Binder Mutations at the Surface of a Bacterial DRTGG Domain-Containing Protein

A tyrosine on a loop, flanked by acidic residues and lying near a short, partly hydrophobic helix, marks the site studied here. The target is a bacterial DRTGG domain-containing protein, and the binder is a 91-residue minibinder that meets it with its second and third helices. All structures and outcomes come from computational prediction and may not reflect real binding.

Target sequence: MKIVGYLEGTDSLFLTYLVANGYGTLPLGNGIDNYGKFIKLLTRSDGISLVVAYLHKIMTFPSYPISHRDILYSCKSLGIPVIVVVPKNEHRKAEKILEDVINDVILVDPEDLLKESLEILSG

Starting binder sequence: MKKKLSKKQLKRLEKDREKVDKEIEEAIESGELDKKEAIRLAKQIQGLRNELENAEPSEEAFKIFRALDRASRRLLRGFREELRRRRRRAQ

Backbone model:
Amino acid sequence: MKIVGYLEGTDSLFLTYLVANGYGTLPLGNGIDNYGKFIKLLTRSDGISLVVAYLHKIMTFPSYPISHRDILYSCKSLGIPVIVVVPKNEHRKAEKILEDVINDVILVDPEDLLKESLEILSG
Amino acid sequence: MKKKLSKKQLKRLEKDREKVDKEIEEAIESGELDKKEAIRLAKQIQGLRNELENAEPSEEAFKIFRALDRASRRLLRGFREELRRRRRRAQ
Repeated sequence: MKIVGYLEGTDSLFLTYLVANGYGTLPLGNGIDNYGKFIKLLTRSDGISLVVAYLHKIMTFPSYPISHRDILYSCKSLGIPVIVVVPKNEHRKAEKILEDVINDVILVDPEDLLKESLEILSG
Repeated sequence: MKKKLSKKQLKRLEKDREKVDKEIEEAIESGELDKKEAIRLAKQIQGLRNELENAEPSEEAFKIFRALDRASRRLLRGFREELRRRRRRAQ
């Protein structure tokens, strides 16, 4: 069973469709609040085939320690593909925010998220 | 322009979130968490999250976001288990 890792804030409906298609889901967290698997402790044995994160749905509360760069660095070291969900009209802005890692991510519009995820998972 | 949620709006959102949690629990316990029901409950969670995202961030709103994420995790686990049970019965 292929597993999709996801950050807090990922749409429940998208995740439900992944389960309906026979994929597992694993919440990824900061390691402080027991939300999910601590991203910096990920290993190849966790069996993650794809990571999904919403760039613009992460709440900006002062105590939230995980950034998009933390998840991308871990996934690059493990060879895990990463989808960053961004509305198409904001892709240029997202490319600027992500400039140091932009070649390591796949920017996907929310309307295309399920299709693009299933294509990666089927390969 | 995003608006700050009033105490009344936050209380209503928390009440709605609690109702969704109870519906998820009841569906799991009754064995009635099929694909149609899982999607209906996931849409309810998403609707509540959208209301919170369209408002100015706050610590109270963040707590409700976290509770919705926990509800989503329970829904996904329960739905996966129901799919496994249905596969076994079909064999």

Mutations are always in the binder, and each candidate is compared with the parent sequence, the best design up to that point.

1. As long as K to L at position 35 and I to L at position 39 are included, the binder is predicted to outbind the parent sequence. L39 keeps the contact with target Y17 and adds T16, while L35 only grazes target A20, which the lysine lay against. Leucine may fit this helical face better, although neither mutation is tested alone. Both are carried forward.

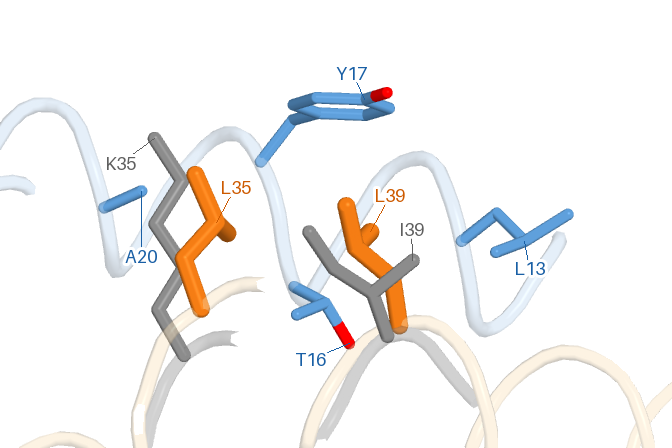
I to L at position 39 and K to L at position 35 are shown near target T16, Y17 and A20, with old side chains gray, new ones orange and target residues blue. Dashes in these pictures mark polar contacts in a single prediction; a bond that most other predictions lack is treated as absent in the text.

2. Introducing I to V at position 45 keeps the predicted affinity about the same. Both side chains only brush target S12 from the second helix, so removing one carbon probably costs little. The parent sequence stands.

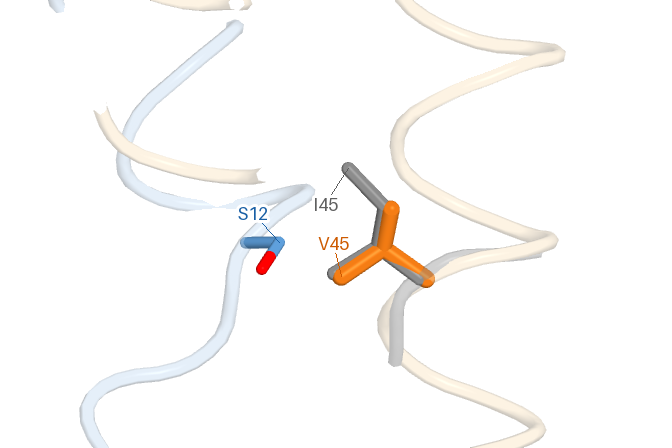
I to V at position 45 is shown beside target S12.

3. The model suggests that L to F at position 39 with A to G at position 42 leaves affinity far lower than before. F39 reaches target L13 as well as T16 and Y17, but G42 largely gives up the alanine's contact with target S12 and L13. Glycine may leave a gap and loosen the helix, or the ring may be too bulky. The pair is discarded.

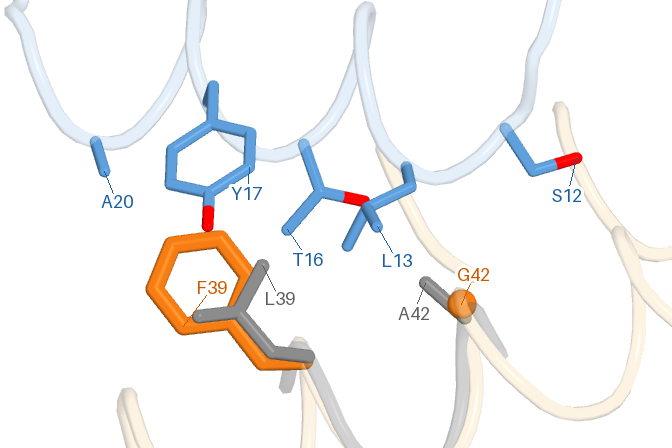
L to F at position 39 and A to G at position 42 are shown with target S12, L13, T16 and Y17.

4. In silico, A to G at position 61 with R to S at position 80 should scarcely alter affinity. Position 61 has no lasting target contact in either form. R80 rests on target V19 and hydrogen-bonds to the backbone of Y23, whereas serine merely skims V19, so those interactions appear dispensable. Neither mutation is adopted.

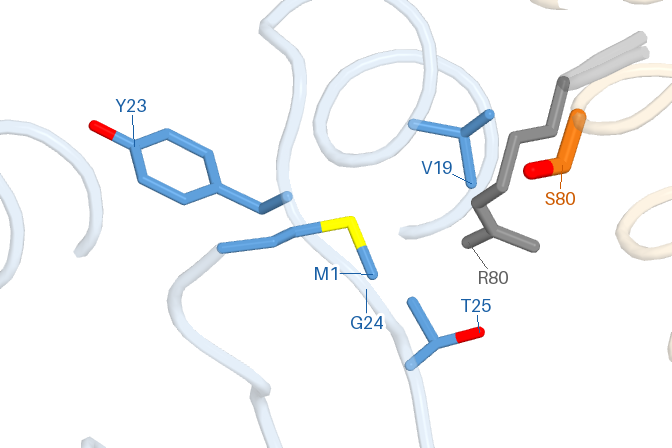
R to S at position 80 is shown near target V19 and Y23.

5. For the candidate with R to T at position 49 and R to M at position 66, we would expect weaker binding than the parent sequence's. T49 loses the hydrogen bond to target S12. M66 touches target E8 but forfeits the arginine's salt bridges with E8 and D33 and its contact with Y35. Losing these polar interactions together may be the cost in this setting, and the parent sequence is retained.

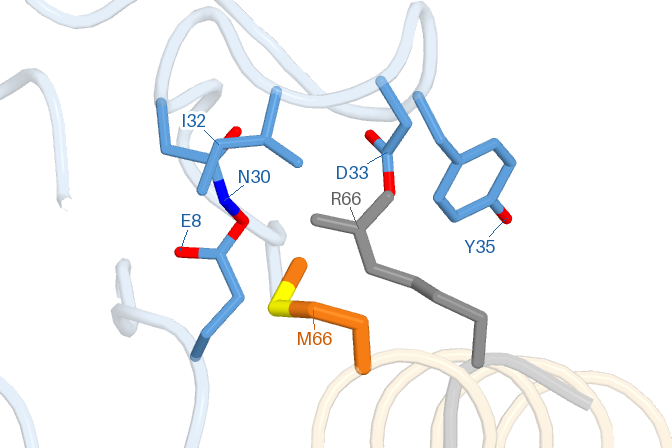
R to M at position 66 is shown with target E8, D33 and Y35.

6. With E to F at position 53 and R to P at position 73 introduced, the computed affinity falls sharply. F53 abandons the salt bridge with target K57. P73 still meets target P27 but not Y35, and binder R66 and D69 also lose interactions with Y35. Proline lacks the backbone hydrogen a helix needs, making distortion of the third helix a plausible cause. The candidate is dropped.

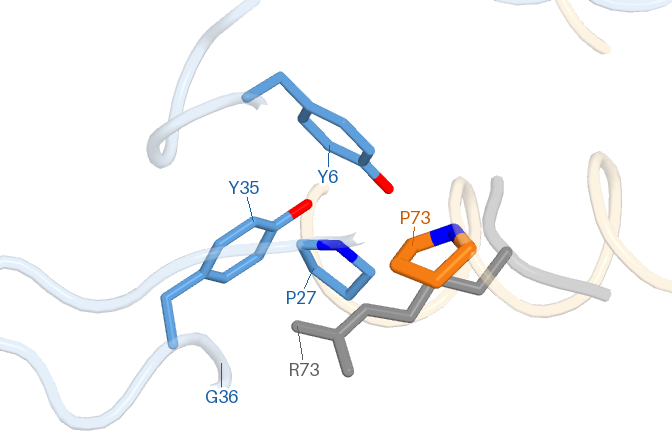
R to P at position 73 is shown near target P27 and Y35.

7. With R to K at position 73 and L to Y at position 83 included, the binder is predicted to fall far short of the parent sequence. K73 hydrogen-bonds to the backbone of target Y35 instead of lying against P27 and Y35, and binder D69 loses its hydrogen bond to Y35. Y83 only skims target V19 and A20, where leucine sat firmly on V19. Either site could be responsible, and neither mutation is kept.

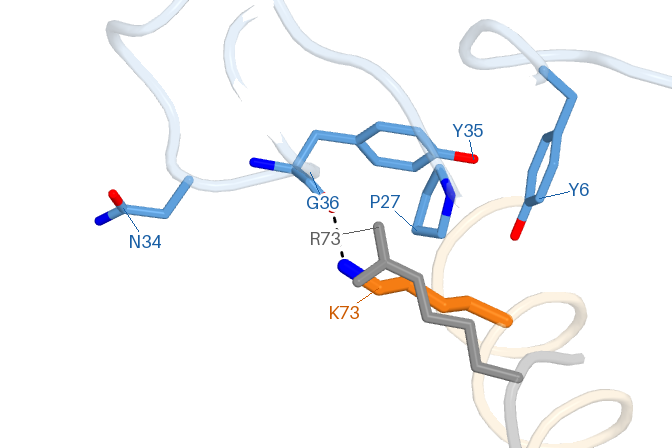
R to K at position 73 is shown with target P27 and Y35.

8. Introducing S to K at position 72 raises the predicted affinity. Serine hydrogen-bonds to target S12, whereas lysine lies along S12 and reaches the backbone of T10. Its length and positive charge probably suit this acidic loop, enough to offset binder R66 losing its salt bridges with target E8 and D33. This candidate becomes the parent sequence.

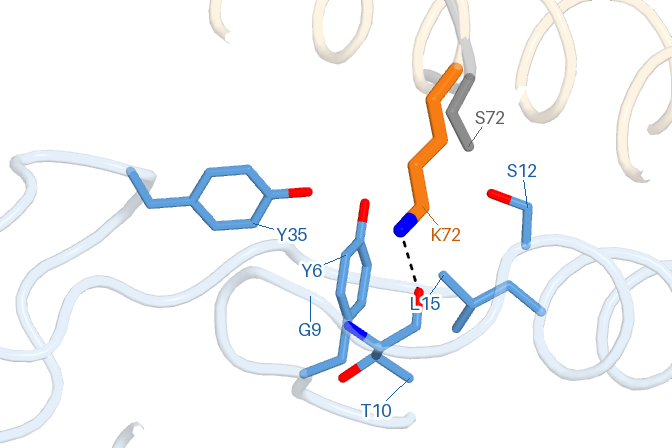
S to K at position 72 is shown beside target T10 and S12.

9. The model suggests that Q to R at position 46, R to M at position 66, D to E at position 69 and R to A at position 73 together leave affinity higher than before. R46 turns the glutamine's contact with target D11 into a salt bridge and also meets L13. M66 settles against target Y35, replacing an arginine that by now has no steady partner, which may explain why methionine is acceptable here. The longer E69 keeps the hydrogen bond to target Y35 and adds one to the backbone of G9. A73 gives up the arginine's hold on target Y35 and most of its contact with P27. No single mutation can be credited, and all four are carried forward.

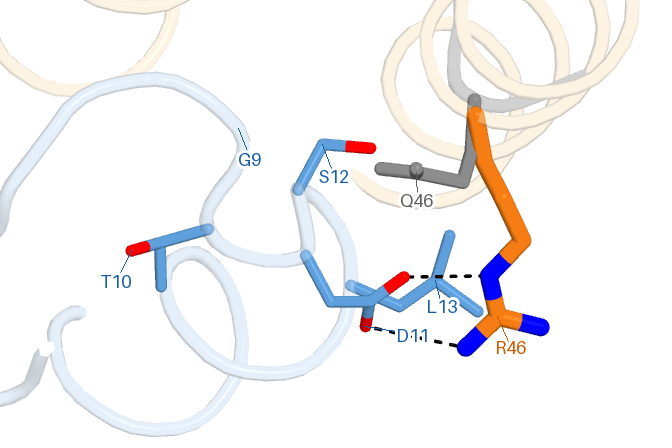
Q to R at position 46 is shown with target D11, S12 and L13.

10. In silico, R to K at position 80 should make little difference to affinity. Lysine keeps the contact with target M1 and loses that with V19, again suggesting that this position contributes little through V19. Arginine remains.

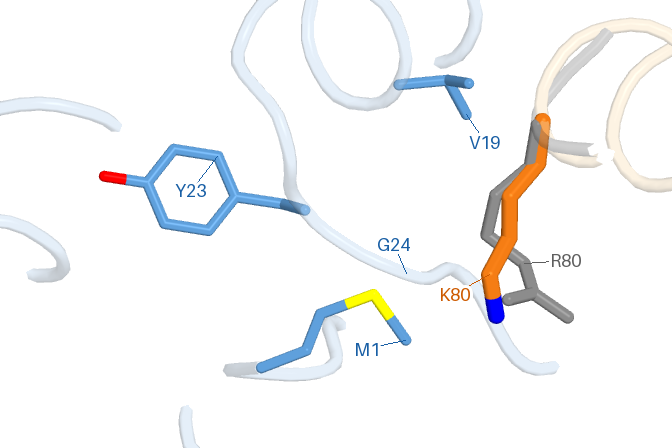
R to K at position 80 is shown near target M1 and V19.

11. For the candidate with R to A at position 49, we would expect binding on par with the parent sequence's. Alanine loses the salt bridge with target D11 and the hydrogen bond to the backbone of G9. These may be redundant, as binder R46 and E69 engage the same residues. The mutation is not taken up.

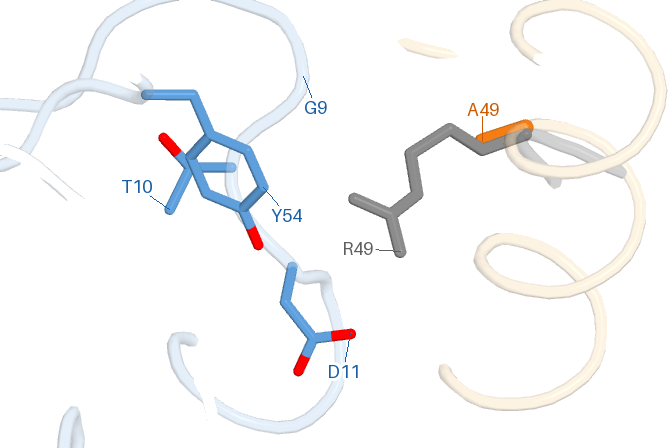
R to A at position 49 is shown with target G9 and D11.

12. With R to Y at position 49 and E to K at position 53 introduced, the computed affinity holds steady. Neither new side chain finds a lasting partner, so the salt bridges with target D11 and K57 disappear from these positions. Exposed charge pairs often gain little over contact with water, which may apply here. The parent sequence is unchanged.

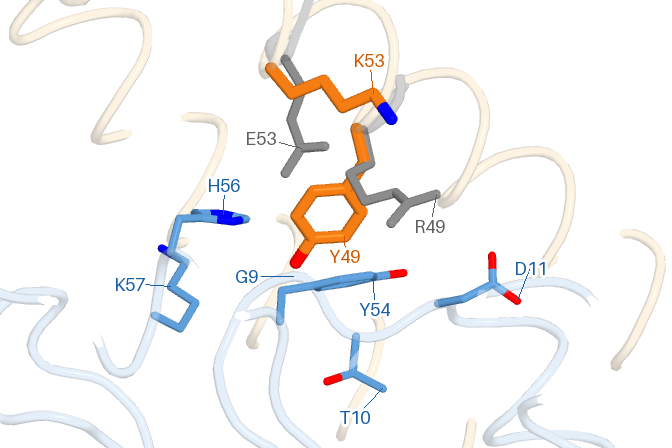
R to Y at position 49 and E to K at position 53 are shown near target G9, D11 and K57.

13. As long as R to L at position 80 is included, the binder is predicted to underperform the parent sequence by a wide margin. Arginine lies against target M1 and V19, but the leucine candidate cannot be placed reliably on the target. Since serine and lysine are tolerated, lost contacts do not explain this result, and the position may simply prefer a polar residue. The mutation is rejected.

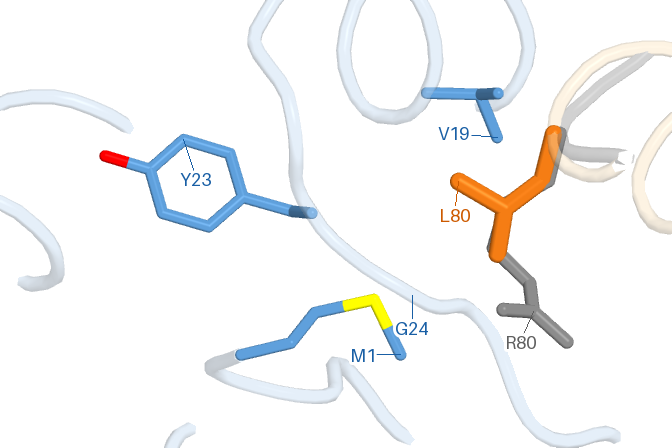
R to L at position 80 is shown near target M1 and V19, with the candidate laid onto the parent sequence's pose.

14. Introducing E to R at position 53 with F to L at position 65 keeps the predicted affinity roughly level. R53 loses the salt bridge with target K57, and L65 loses the ring's contact with target E8 and G9. Binder R49 and M66 now engage E8, perhaps compensating. Neither mutation is carried forward.

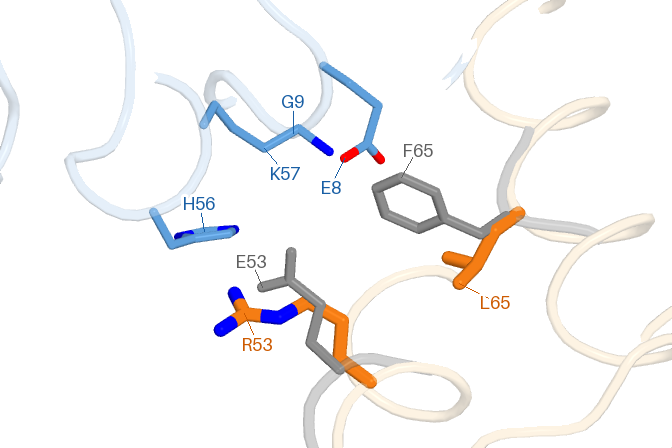
E to R at position 53 and F to L at position 65 are shown with target E8, G9 and K57.

15. The model suggests that R to V at position 49 leaves affinity about where it was. Like alanine, valine loses the links to target G9 and D11, supporting the view that this parent sequence does not depend on them. Arginine stays.

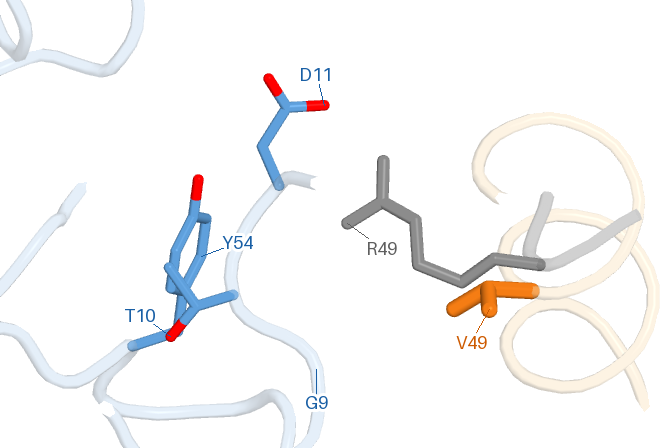
R to V at position 49 is shown near target G9 and D11.

16. In silico, R to E at position 49, F to H at position 65, A to E at position 73 and R to K at position 80 together should leave affinity essentially unaltered. E49 loses the salt bridge with target D11 and only brushes G9 and T10. H65 trades contact with target G9 for a hydrogen bond to E8, E73 rests on target P27, and K80 keeps target M1 but not V19. These positions seem permissive, though gains and losses could cancel. The parent sequence is retained.

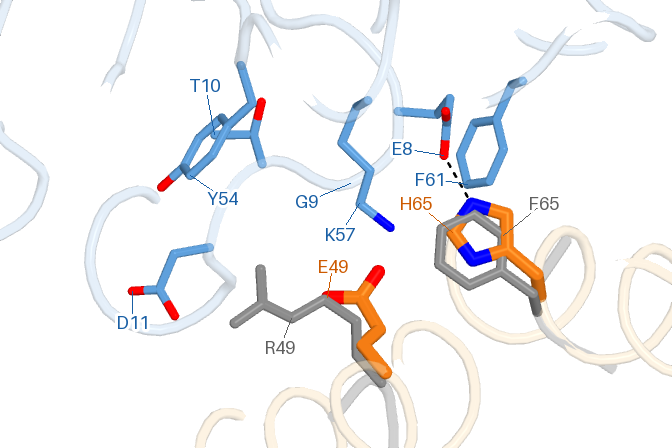
F to H at position 65 and R to E at position 49 are shown with target E8, G9, T10 and D11.

The best design overall is candidate 9, which also carries the mutations of candidates 1 and 8. It is predicted to bind far better than the starting design, with a confidently modelled interface.

Final binder sequence: MKKKLSKKQLKRLEKDREKVDKEIEEAIESGELDLKEALRLAKQIRGLRNELENAEPSEEAFKIFMALERAKARLLRGFREELRRRRRRAQ

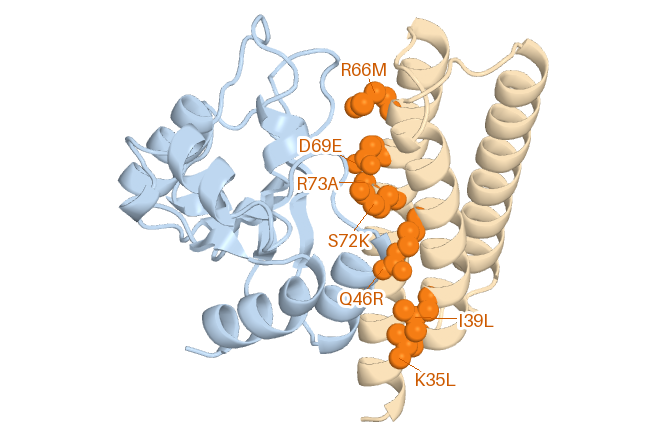
The final complex is shown with the target pale blue, the binder pale orange and the side chains that differ from the start as orange spheres.

The predictions favor a binder that covers the target helix from S12 to A20 with nonpolar side chains: leucine at position 39, alanine at 42, and the untested L76 and F79, alongside L83. Against the target loop from E8 to D11, they favor long polar residues. Binder K72 is the only improvement isolated by a single mutation, while R46, paired with target D11, and E69, bonded to target G9 and Y35, arrive in a group with M66, which lies against Y35.

In the final design, binder positions 49, 53 and 65 accept varied substitutions without predicted gain, and position 80 appears to suit polar residues. The predictions argue against leucine at 80 and, with less certainty about the individual culprit, against the pairs F39 with G42, T49 with M66, F53 with P73, and K73 with Y83. The helix-weakening glycine and proline are particularly suspect where the binder touches the target.